The surface considered here belongs to an acyl carrier protein from *Streptomyces*, a member of the family of small helical proteins that carry growing acyl chains. The binder was a nanobody, a single antibody domain. Residues were numbered sequentially along each chain, not by an antibody scheme.

Target, acyl carrier protein: MAASETATLLDEERLRIKELVCGILELNAADVTDDSLFQAELGADSLSLLEVQAVLEQEYNVSLEDLELSDMTNLAALYAAVAGARGPAE

Starting nanobody: QVQLQESGGGLVQAGGSLRLSCAASGTILSTYNNGWYRQAPGKEREFVATILKDGSTYYADSVKGRFTISRDNAKNTVYLQMNSLKPEDTAVYYCAVRVRESRLTLYWGQGTQVTVSS

Structure prediction before any mutation:
Amino acid sequence: MAASETATLLDEERLRIKELVCGILELNAADVTDDSLFQAELGADSLSLLEVQAVLEQEYNVSLEDLELSDMTNLAALYAAVAGARGPAE
Amino acid sequence: QVQLQESGGGLVQAGGSLRLSCAASGTILSTYNNGWYRQAPGKEREFVATILKDGSTYYADSVKGRFTISRDNAKNTVYLQMNSLKPEDTAVYYCAVRVRESRLTLYWGQGTQVTVSS
Repeated sequence: MAASETATLLDEERLRIKELVCGILELNAADVTDDSLFQAELGADSLSLLEVQAVLEQEYNVSLEDLELSDMTNLAALYAAVAGARGPAE
Repeated sequence: QVQLQESGGGLVQAGGSLRLSCAASGTILSTYNNGWYRQAPGKEREFVATILKDGSTYYADSVKGRFTISRDNAKNTVYLQMNSLKPEDTAVYYCAVRVRESRLTLYWGQGTQVTVSS
């Protein structure tokens, strides 16, 4: 129980990430789903995605330097990246 | 319309400091996130620092602890204090703001050159 729960994102953590990302990308959260494509559908530019990466690294104290911009497709991908970067339970 | 003008760049010795300014007209910076970016010769433009609407600040790893972004709302100006400068900080520095009108539009300044000599 304890080990797997420290490695996963809670619903409130996903909501927090969504709020941060929408704030950075200047998006209305009501218009964004977990699968909405940042660049093709929501008009995000590549520099704003680098900004998102830096914000998430600092808010969650993780390294995302191996995350390519082409991998930052939607919220679901960002959730998985943050969860993966936090690693297994301590 | 929205215009951004950077200033404060120049030539400085390694270890030195510079303060960049970005004065805005045609928009109120505090209603949007504001950022600094830089582009070295032959490289892509990269993120340096951002200040969000709520005043929260975030930095690229390469500048964290050395650079400080701030905003003066009365002057409608965003700043980048750059300390402990290194030759690898040499670049043209740009300020930017993403403004929502009918759609989200990214505005850039003209850039200011920062050259750090060893």

The covered surface combined helical residues, among them Leu20, Ile24, Leu47, Glu51, Val55 and Gln58, with loop residues such as Glu26, Leu27 and Asp45. It was therefore partly greasy and partly acidic. In the starting nanobody, Arg98 of CDR3 formed salt bridges with target Asp45 and Glu51, and Lys53 of CDR2 formed one with target Glu26. Tyr58 of CDR2 lay against target Val55, Gln58 and Glu59, while framework residues Tyr37 and Trp108 rested on target Leu47. Asn33 of CDR1 and Arg100 of CDR3 hydrogen-bonded to the target's backbone. One binder residue, Asp61, sat near target Glu57, which has the same charge.

All structures and binding effects described below were computed from models; none has been tested by experiment. Each variant was compared with the working design, meaning the best design reached by that point.

### Tyr32→Ser

This substitution, in CDR1, replaced a large aromatic side chain with a small polar one. Tyr32 had made only slight contact with target Glu26. As modeled, Tyr32→Ser appeared to leave binding to the target unaffected, and the working design was retained. Ser32 kept a similarly slight contact with Glu26. The aromatic ring had probably contributed little here, so little was lost with it.

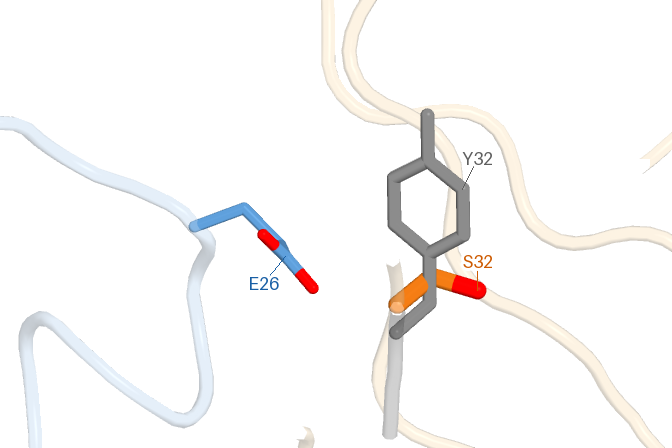
Close-up of Tyr32→Ser, with the old side chain in gray, the new one in orange and target residue Glu26 in blue. In every panel, a dashed line is a polar contact in that particular model; the text goes by what most predictions agree on, which may be fewer bonds.

### Tyr32→His

The same CDR1 position next received histidine, a smaller and more polar ring, in place of the tyrosine that grazed target Glu26. For the Tyr32→His variant, predicted affinity stayed level with that of the working design, which was kept. His32 also touched Glu26 only lightly. Elsewhere, binder Asn33 gained a hydrogen bond to the backbone of target Ile24 and Arg100 came to rest on Leu27, while Lys53 lost its salt bridge with Glu26. These gains and losses may have offset one another.

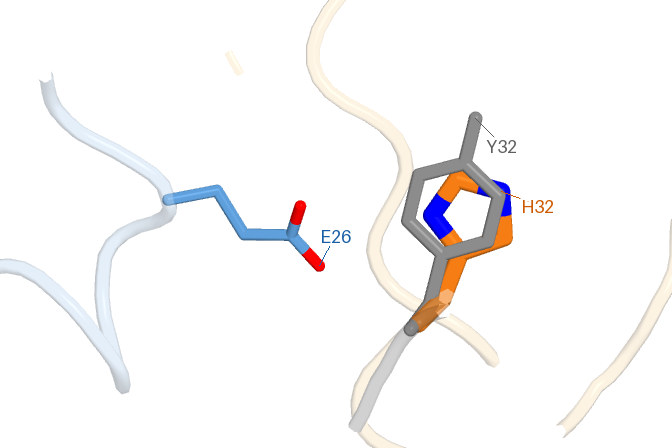
Close-up of Tyr32→His, with target residue Glu26 drawn.

### Arg98→Ile

Arg98, in CDR3, had formed salt bridges with target Asp45 and Glu51 and lain against Ser48. The substitution put an uncharged, greasy side chain in its place. For this binder, Arg98→Ile was predicted to hinder binding, and the working design stood. The model gave no reliable placement for the variant, so its new contacts could not be read. The likely reason is the loss of a positive charge facing two acidic residues.

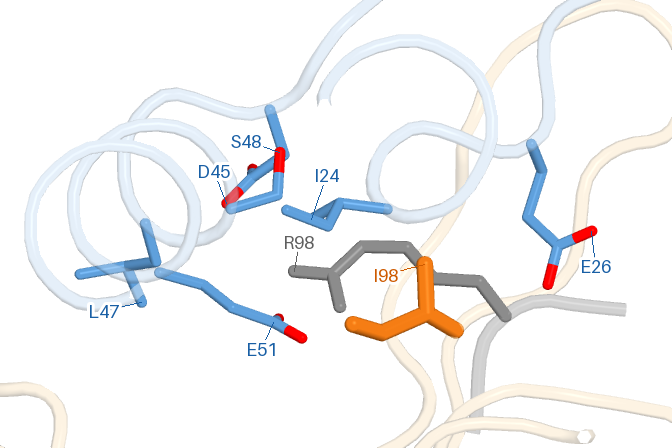
Close-up of Arg98→Ile, with target residues Ile24, Glu26, Asp45, Leu47, Ser48 and Glu51 drawn.

### Leu52→Asn

Leu52, in CDR2, had made a light contact with target Ile24. Asparagine is of similar size but polar. The Leu52→Asn variant was predicted to bind far less well than the working design, which was therefore retained. No dependable pose was obtained. A polar amide probably suited the greasy neighborhood of Ile24 poorly, although so light a starting contact does not by itself account for so large a predicted loss.

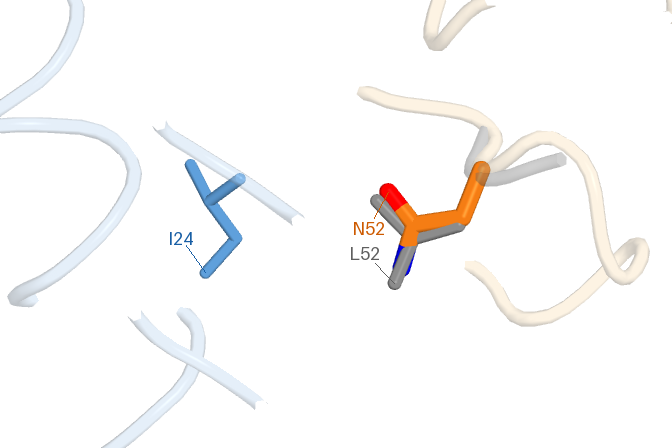
Close-up of Leu52→Asn, with the variant laid onto the earlier design's pose and target residue Ile24 drawn.

### Tyr58→Lys

Tyr58, in CDR2, had packed against target Val55, Gln58 and Glu59 and hydrogen-bonded to Glu59. The substitution exchanged its ring for a flexible, positively charged chain. Between Tyr58→Lys and the working design, the predicted advantage in binding lay with the working design, which was kept. The variant's placement was too uncertain to show new contacts. A positive charge near Glu59 might have been expected to help, so the loss of the aromatic ring probably mattered more.

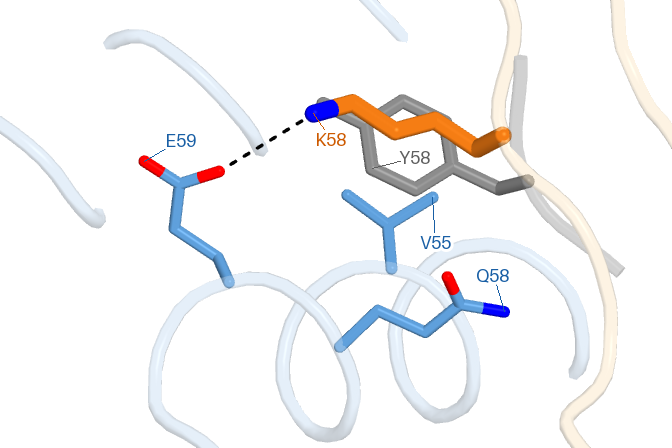
Close-up of Tyr58→Lys, with target residues Val55, Gln58 and Glu59 drawn.

### Thr57→Asn

Thr57, also in CDR2, had only skimmed target Gln58. Asparagine introduced a somewhat larger, polar amide. As modeled, the Thr57→Asn substitution seemed neither to enhance nor to impair binding, and the working design was unchanged. Asn57 skimmed Gln58 much as threonine had. The side chain probably lay too far toward the edge of the interface for its identity to matter much.

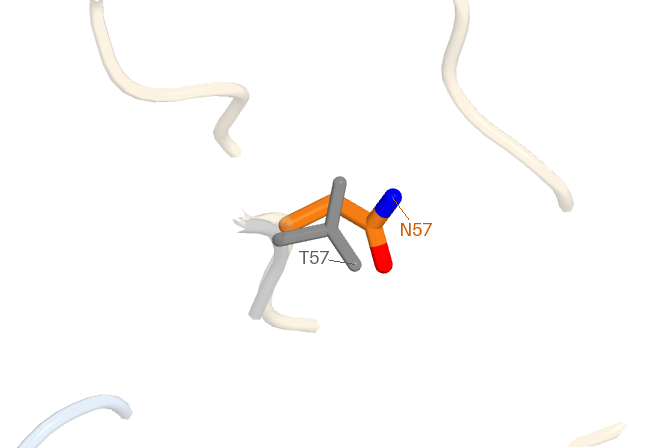
Close-up of Thr57→Asn, in which no target residue is close enough to be drawn.

### Thr57→Gln

A longer amide was then placed at position 57, again replacing the threonine that lightly touched target Gln58. For the Thr57→Gln variant, predicted affinity was level with that of the working design, which was not replaced. Gln57 held no lasting contact with the target. The added length apparently found no partner, and the slight contact it displaced had probably been worth little.

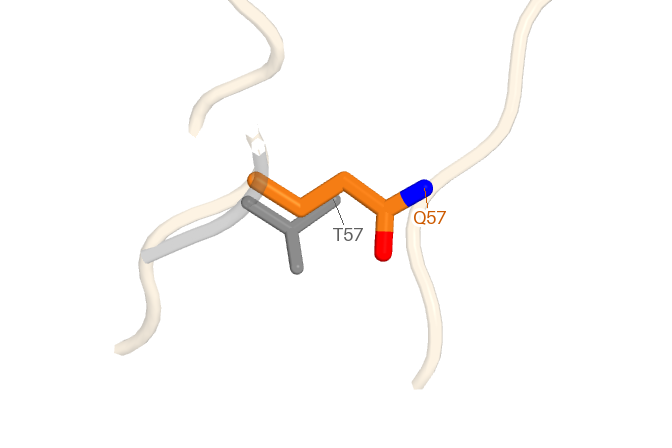
Close-up of Thr57→Gln, in which no target residue is close enough to be drawn.

### Thr57→Ala

Alanine cut the side chain at position 57 down to a single methyl group, removing the hydroxyl of the threonine that had brushed target Gln58. For this binder, Thr57→Ala was predicted to be binding-neutral, and the working design stayed in place. Ala57 made no steady contact with the target. With asparagine, glutamine and alanine all predicted to match threonine, the position seemed indifferent to both size and polarity.

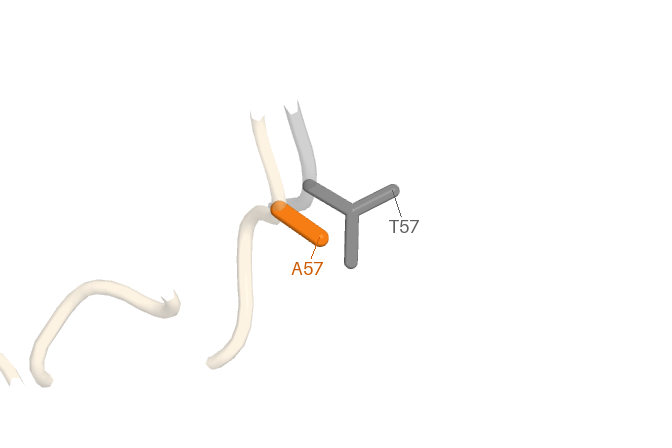
Close-up of Thr57→Ala, in which no target residue is close enough to be drawn.

### Arg98→Leu

Position 98 was revisited with leucine, another uncharged, greasy residue, in place of the arginine that bridged target Asp45 and Glu51 and lay against Ser48. The predicted affinity of the Arg98→Leu variant was far below that of the working design, which was retained. Again the model offered no trustworthy pose. As with isoleucine, the missing positive charge is the likeliest cause; why leucine was predicted to fare worse than isoleucine is not explained by the contacts.

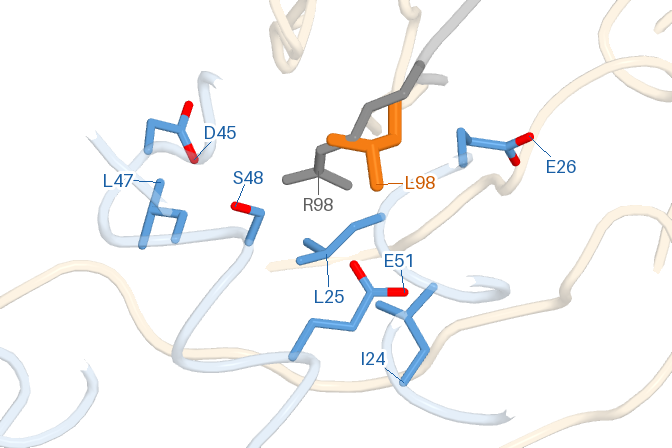
Close-up of Arg98→Leu, with target residues Ile24, Leu25, Glu26, Asp45, Leu47, Ser48 and Glu51 drawn.

### Tyr58→His

Histidine replaced the tyrosine that packed on target Val55, Gln58 and Glu59 and hydrogen-bonded to Glu59. It kept an aromatic ring, but a smaller and more polar one. Comparing Tyr58→His with the working design, predicted binding favored the working design by a wide margin, and no change was carried forward. The variant's pose was not reliable. Since histidine is itself aromatic, the size of the ring probably mattered as well as its presence.

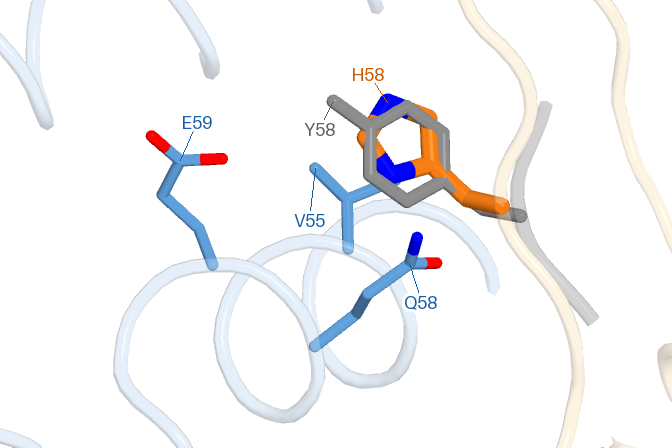
Close-up of Tyr58→His, with target residues Val55, Gln58 and Glu59 drawn.

### Thr50→Ile

Thr50, in CDR2, had hydrogen-bonded to target Glu51 and packed against it. Isoleucine is larger and cannot form that hydrogen bond through its side chain. As modeled, Thr50→Ile appeared to enhance binding to the target, and the variant became the working design. Ile50 still packed on Glu51, without the hydrogen bond. Its larger greasy surface may have more than repaid that loss, though the contacts alone do not prove it.

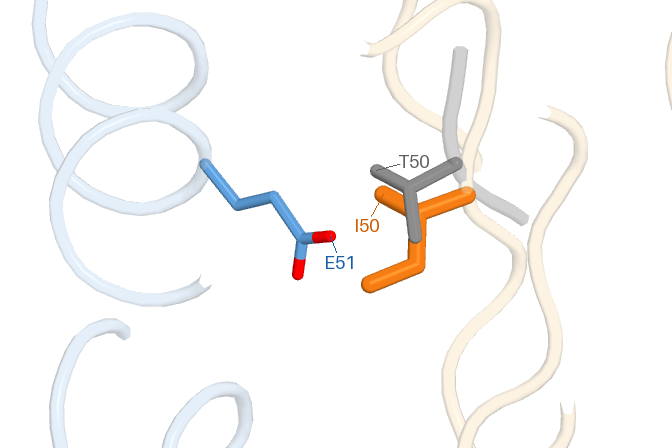
Close-up of Thr50→Ile, with target residue Glu51 drawn.

### Lys53→Ser

In the new working design, Lys53 of CDR2 still formed a salt bridge with target Glu26. Serine removed both the charge and most of the length. For the Lys53→Ser variant, predicted affinity stayed level with that of the working design, which was kept. Ser53 had no steady contact with the target, but binder Asn33 now packed on Glu26. The salt bridge had probably added little, or the new packing made up for it.

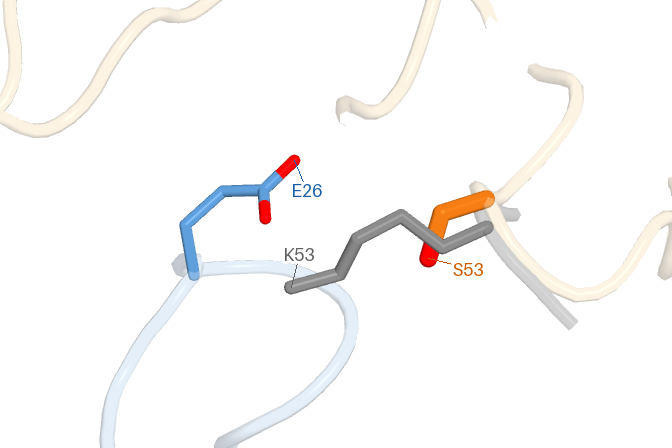
Close-up of Lys53→Ser, with target residue Glu26 drawn.

### Asn33→Asp

Asn33, in CDR1, was well engaged: its side chain hydrogen-bonded to Glu26 and to the backbone of Gly23 and Ile24 on the target, and its own backbone also bonded to Glu26. Aspartate is nearly the same size but negatively charged. For this binder, Asn33→Asp was predicted to hinder binding severely, and the working design stood. No confident placement emerged. Repulsion between the new charge and acidic Glu26 is the probable cause.

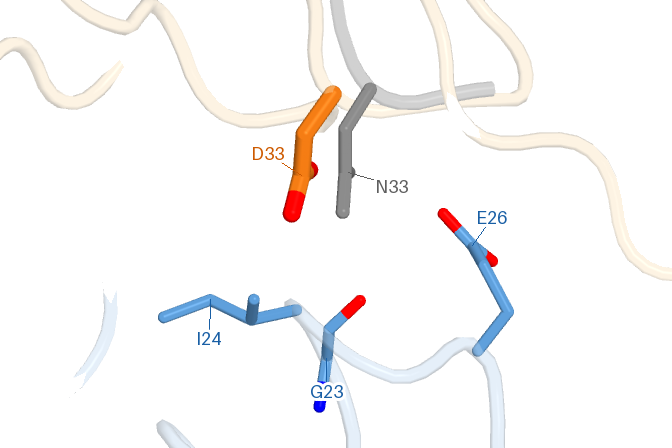
Close-up of Asn33→Asp, with target residues Gly23, Ile24 and Glu26 drawn.

### Tyr59→Asn

Tyr59, in CDR2, had met target Gln58 through a hydrogen bond from its backbone, not its side chain. Asparagine substituted a small polar group for the ring. The Tyr59→Asn variant was predicted to bind better than the working design, and it took that place. The backbone bond to Gln58 survived, and binder Arg100 gained hydrogen bonds to the backbone of target Leu25 and Leu42. Those bonds may account for the predicted gain, but how position 59 influenced Arg100 is unclear.

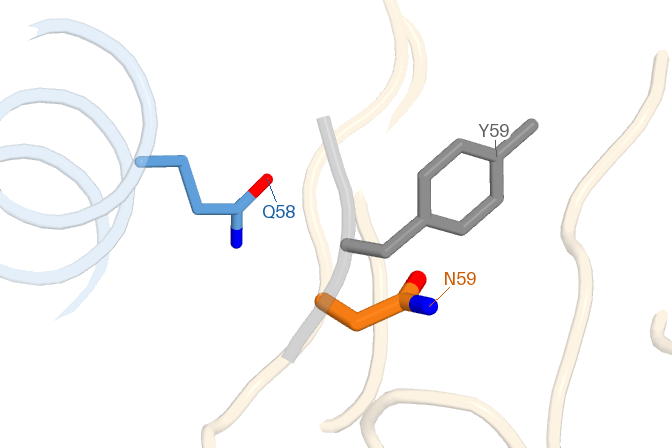
Close-up of Tyr59→Asn, with target residue Gln58 drawn.

### Val99→Glu

Val99, in CDR3, had made marginal contact with target Glu26. The substitution introduced a negative charge near a residue that carried one already. Between Val99→Glu and the working design, predicted binding was a tie, and the working design was retained. Glu99 also touched Glu26 only marginally. The contact was probably too slight for the like charges to cost much.

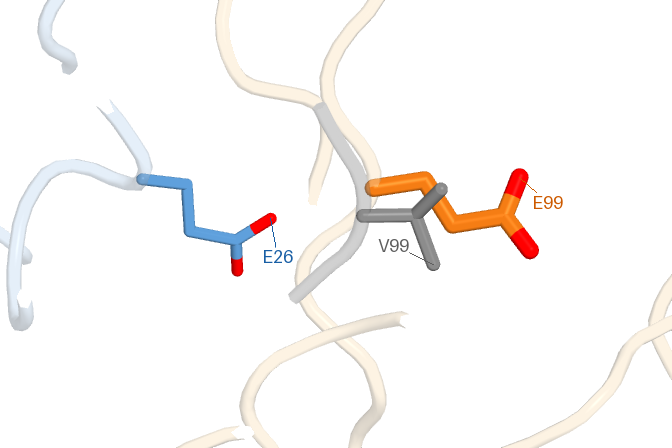
Close-up of Val99→Glu, with target residue Glu26 drawn.

### Arg98→Ser

Serine, small and polar, was placed where Arg98 still bridged target Asp45 and Glu51 and packed on Ser48. As modeled, Arg98→Ser appeared to impair binding to the target, and the working design was kept. Ser98 had only a faint contact with Glu26. Binder Tyr37 gained a hydrogen bond to the backbone of Leu47, and Leu106 packed on Asp45, but these apparently did not make up for the lost salt bridges.

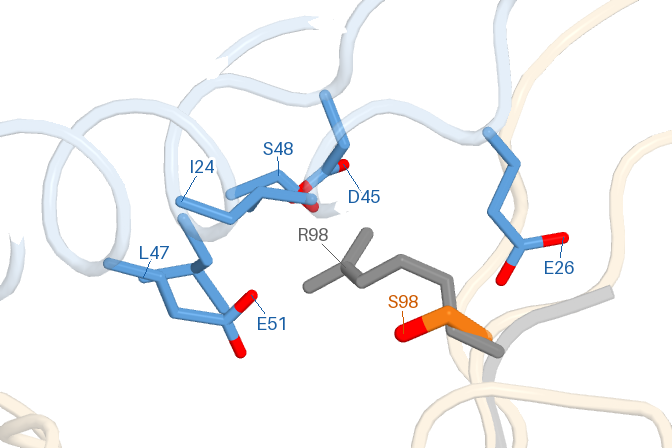
Close-up of Arg98→Ser, with target residues Ile24, Glu26, Asp45, Leu47, Ser48 and Glu51 drawn.

### Tyr58→Asp

In the working design, Tyr58 packed on target Val55, Gln58 and Glu59. Aspartate replaced its ring with a short, negatively charged side chain. For the Tyr58→Asp variant, predicted affinity fell far below that of the working design, which remained in place. The model did not yield a firm pose. Loss of the ring, together with a negative charge close to Glu59, probably explains the result.

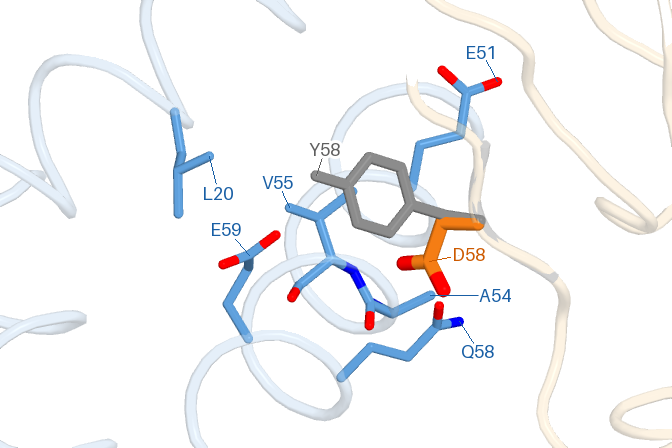
Close-up of Tyr58→Asp, with the variant laid onto the earlier design's pose and target residues Leu20, Glu51, Ala54, Val55, Gln58 and Glu59 drawn.

### Ile50→Lys

Ile50, carried in the working design, packed on target Glu51. Lysine offered a longer chain and a positive charge beside that acidic residue. For this binder, Ile50→Lys was predicted to hinder binding strongly, and isoleucine was retained. No dependable placement was found. Opposite charges would ordinarily attract, so the forecast suggests that a charged side chain was poorly accommodated here.

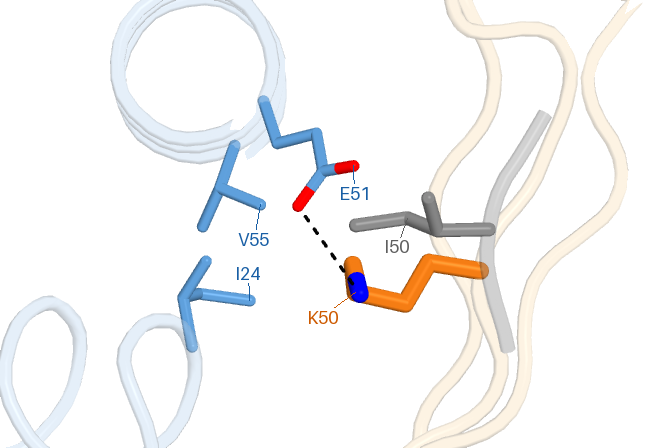
Close-up of Ile50→Lys, with target residues Ile24, Glu51 and Val55 drawn.

### Tyr58→Trp

Tryptophan, larger and still aromatic, replaced the tyrosine that packed on target Val55, Gln58 and Glu59. The predicted affinity of the Tyr58→Trp variant was higher than that of the working design, and it was adopted. Trp58 packed on Leu20, Val55 and Gln58, giving up Glu59 and gaining a greasy neighbor in Leu20. The broader aromatic surface probably suited this patch better.

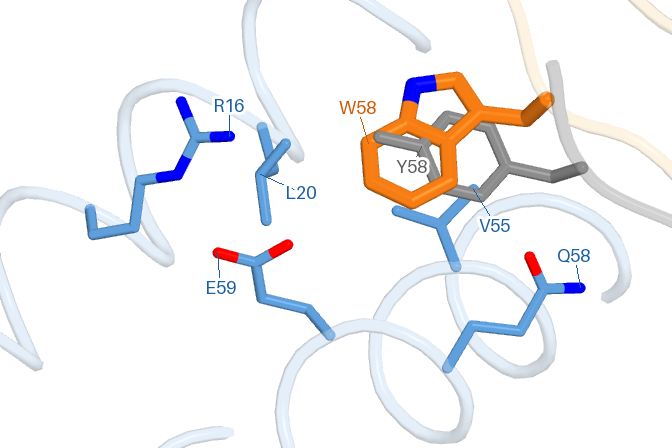
Close-up of Tyr58→Trp, with target residues Arg16, Leu20, Val55, Gln58 and Glu59 drawn.

### The final design

The last variant was the best overall. It carried Thr50→Ile, Tyr59→Asn and Tyr58→Trp, and was predicted to bind far better than the starting nanobody.

Final nanobody: QVQLQESGGGLVQAGGSLRLSCAASGTILSTYNNGWYRQAPGKEREFVAIILKDGSTWNADSVKGRFTISRDNAKNTVYLQMNSLKPEDTAVYYCAVRVRESRLTLYWGQGTQVTVSS

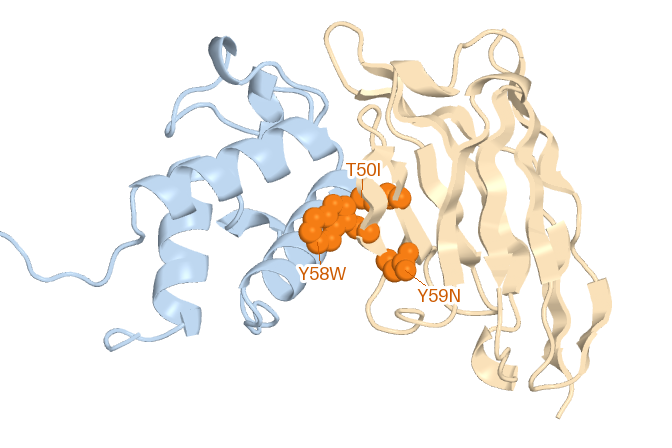
The whole final complex, with the target in pale blue, the binder in pale orange and the side chains that differ from the start shown as orange spheres.

### What this target wants from a binder

The predictions favored a large aromatic side chain at binder position 58, against target Leu20, Val55 and Gln58. Tryptophan was preferred to tyrosine, while lysine, histidine and aspartate were all disfavored. At position 50, beside target Glu51, a greasy isoleucine was favored over threonine, and lysine was strongly disfavored. Leu52, near Gly23 and Ile24, was best left greasy, judging from the one polar replacement tried.

Position 98 called for arginine, facing Asp45 and Glu51; isoleucine, leucine and serine all weakened predicted binding. Position 33 favored a neutral asparagine able to hydrogen-bond around Gly23, Ile24 and Glu26, and an acid there was to be avoided. At position 59 asparagine was favored over tyrosine, for reasons the contacts only partly suggest.

Acidic surroundings were not a general invitation to add positive charge: lysine failed in the predictions at both 50 and 58, and the salt bridge of Lys53 proved dispensable in the models. Positions 32, 57 and 99 were predicted to tolerate every replacement tried, which leaves them free to serve other needs.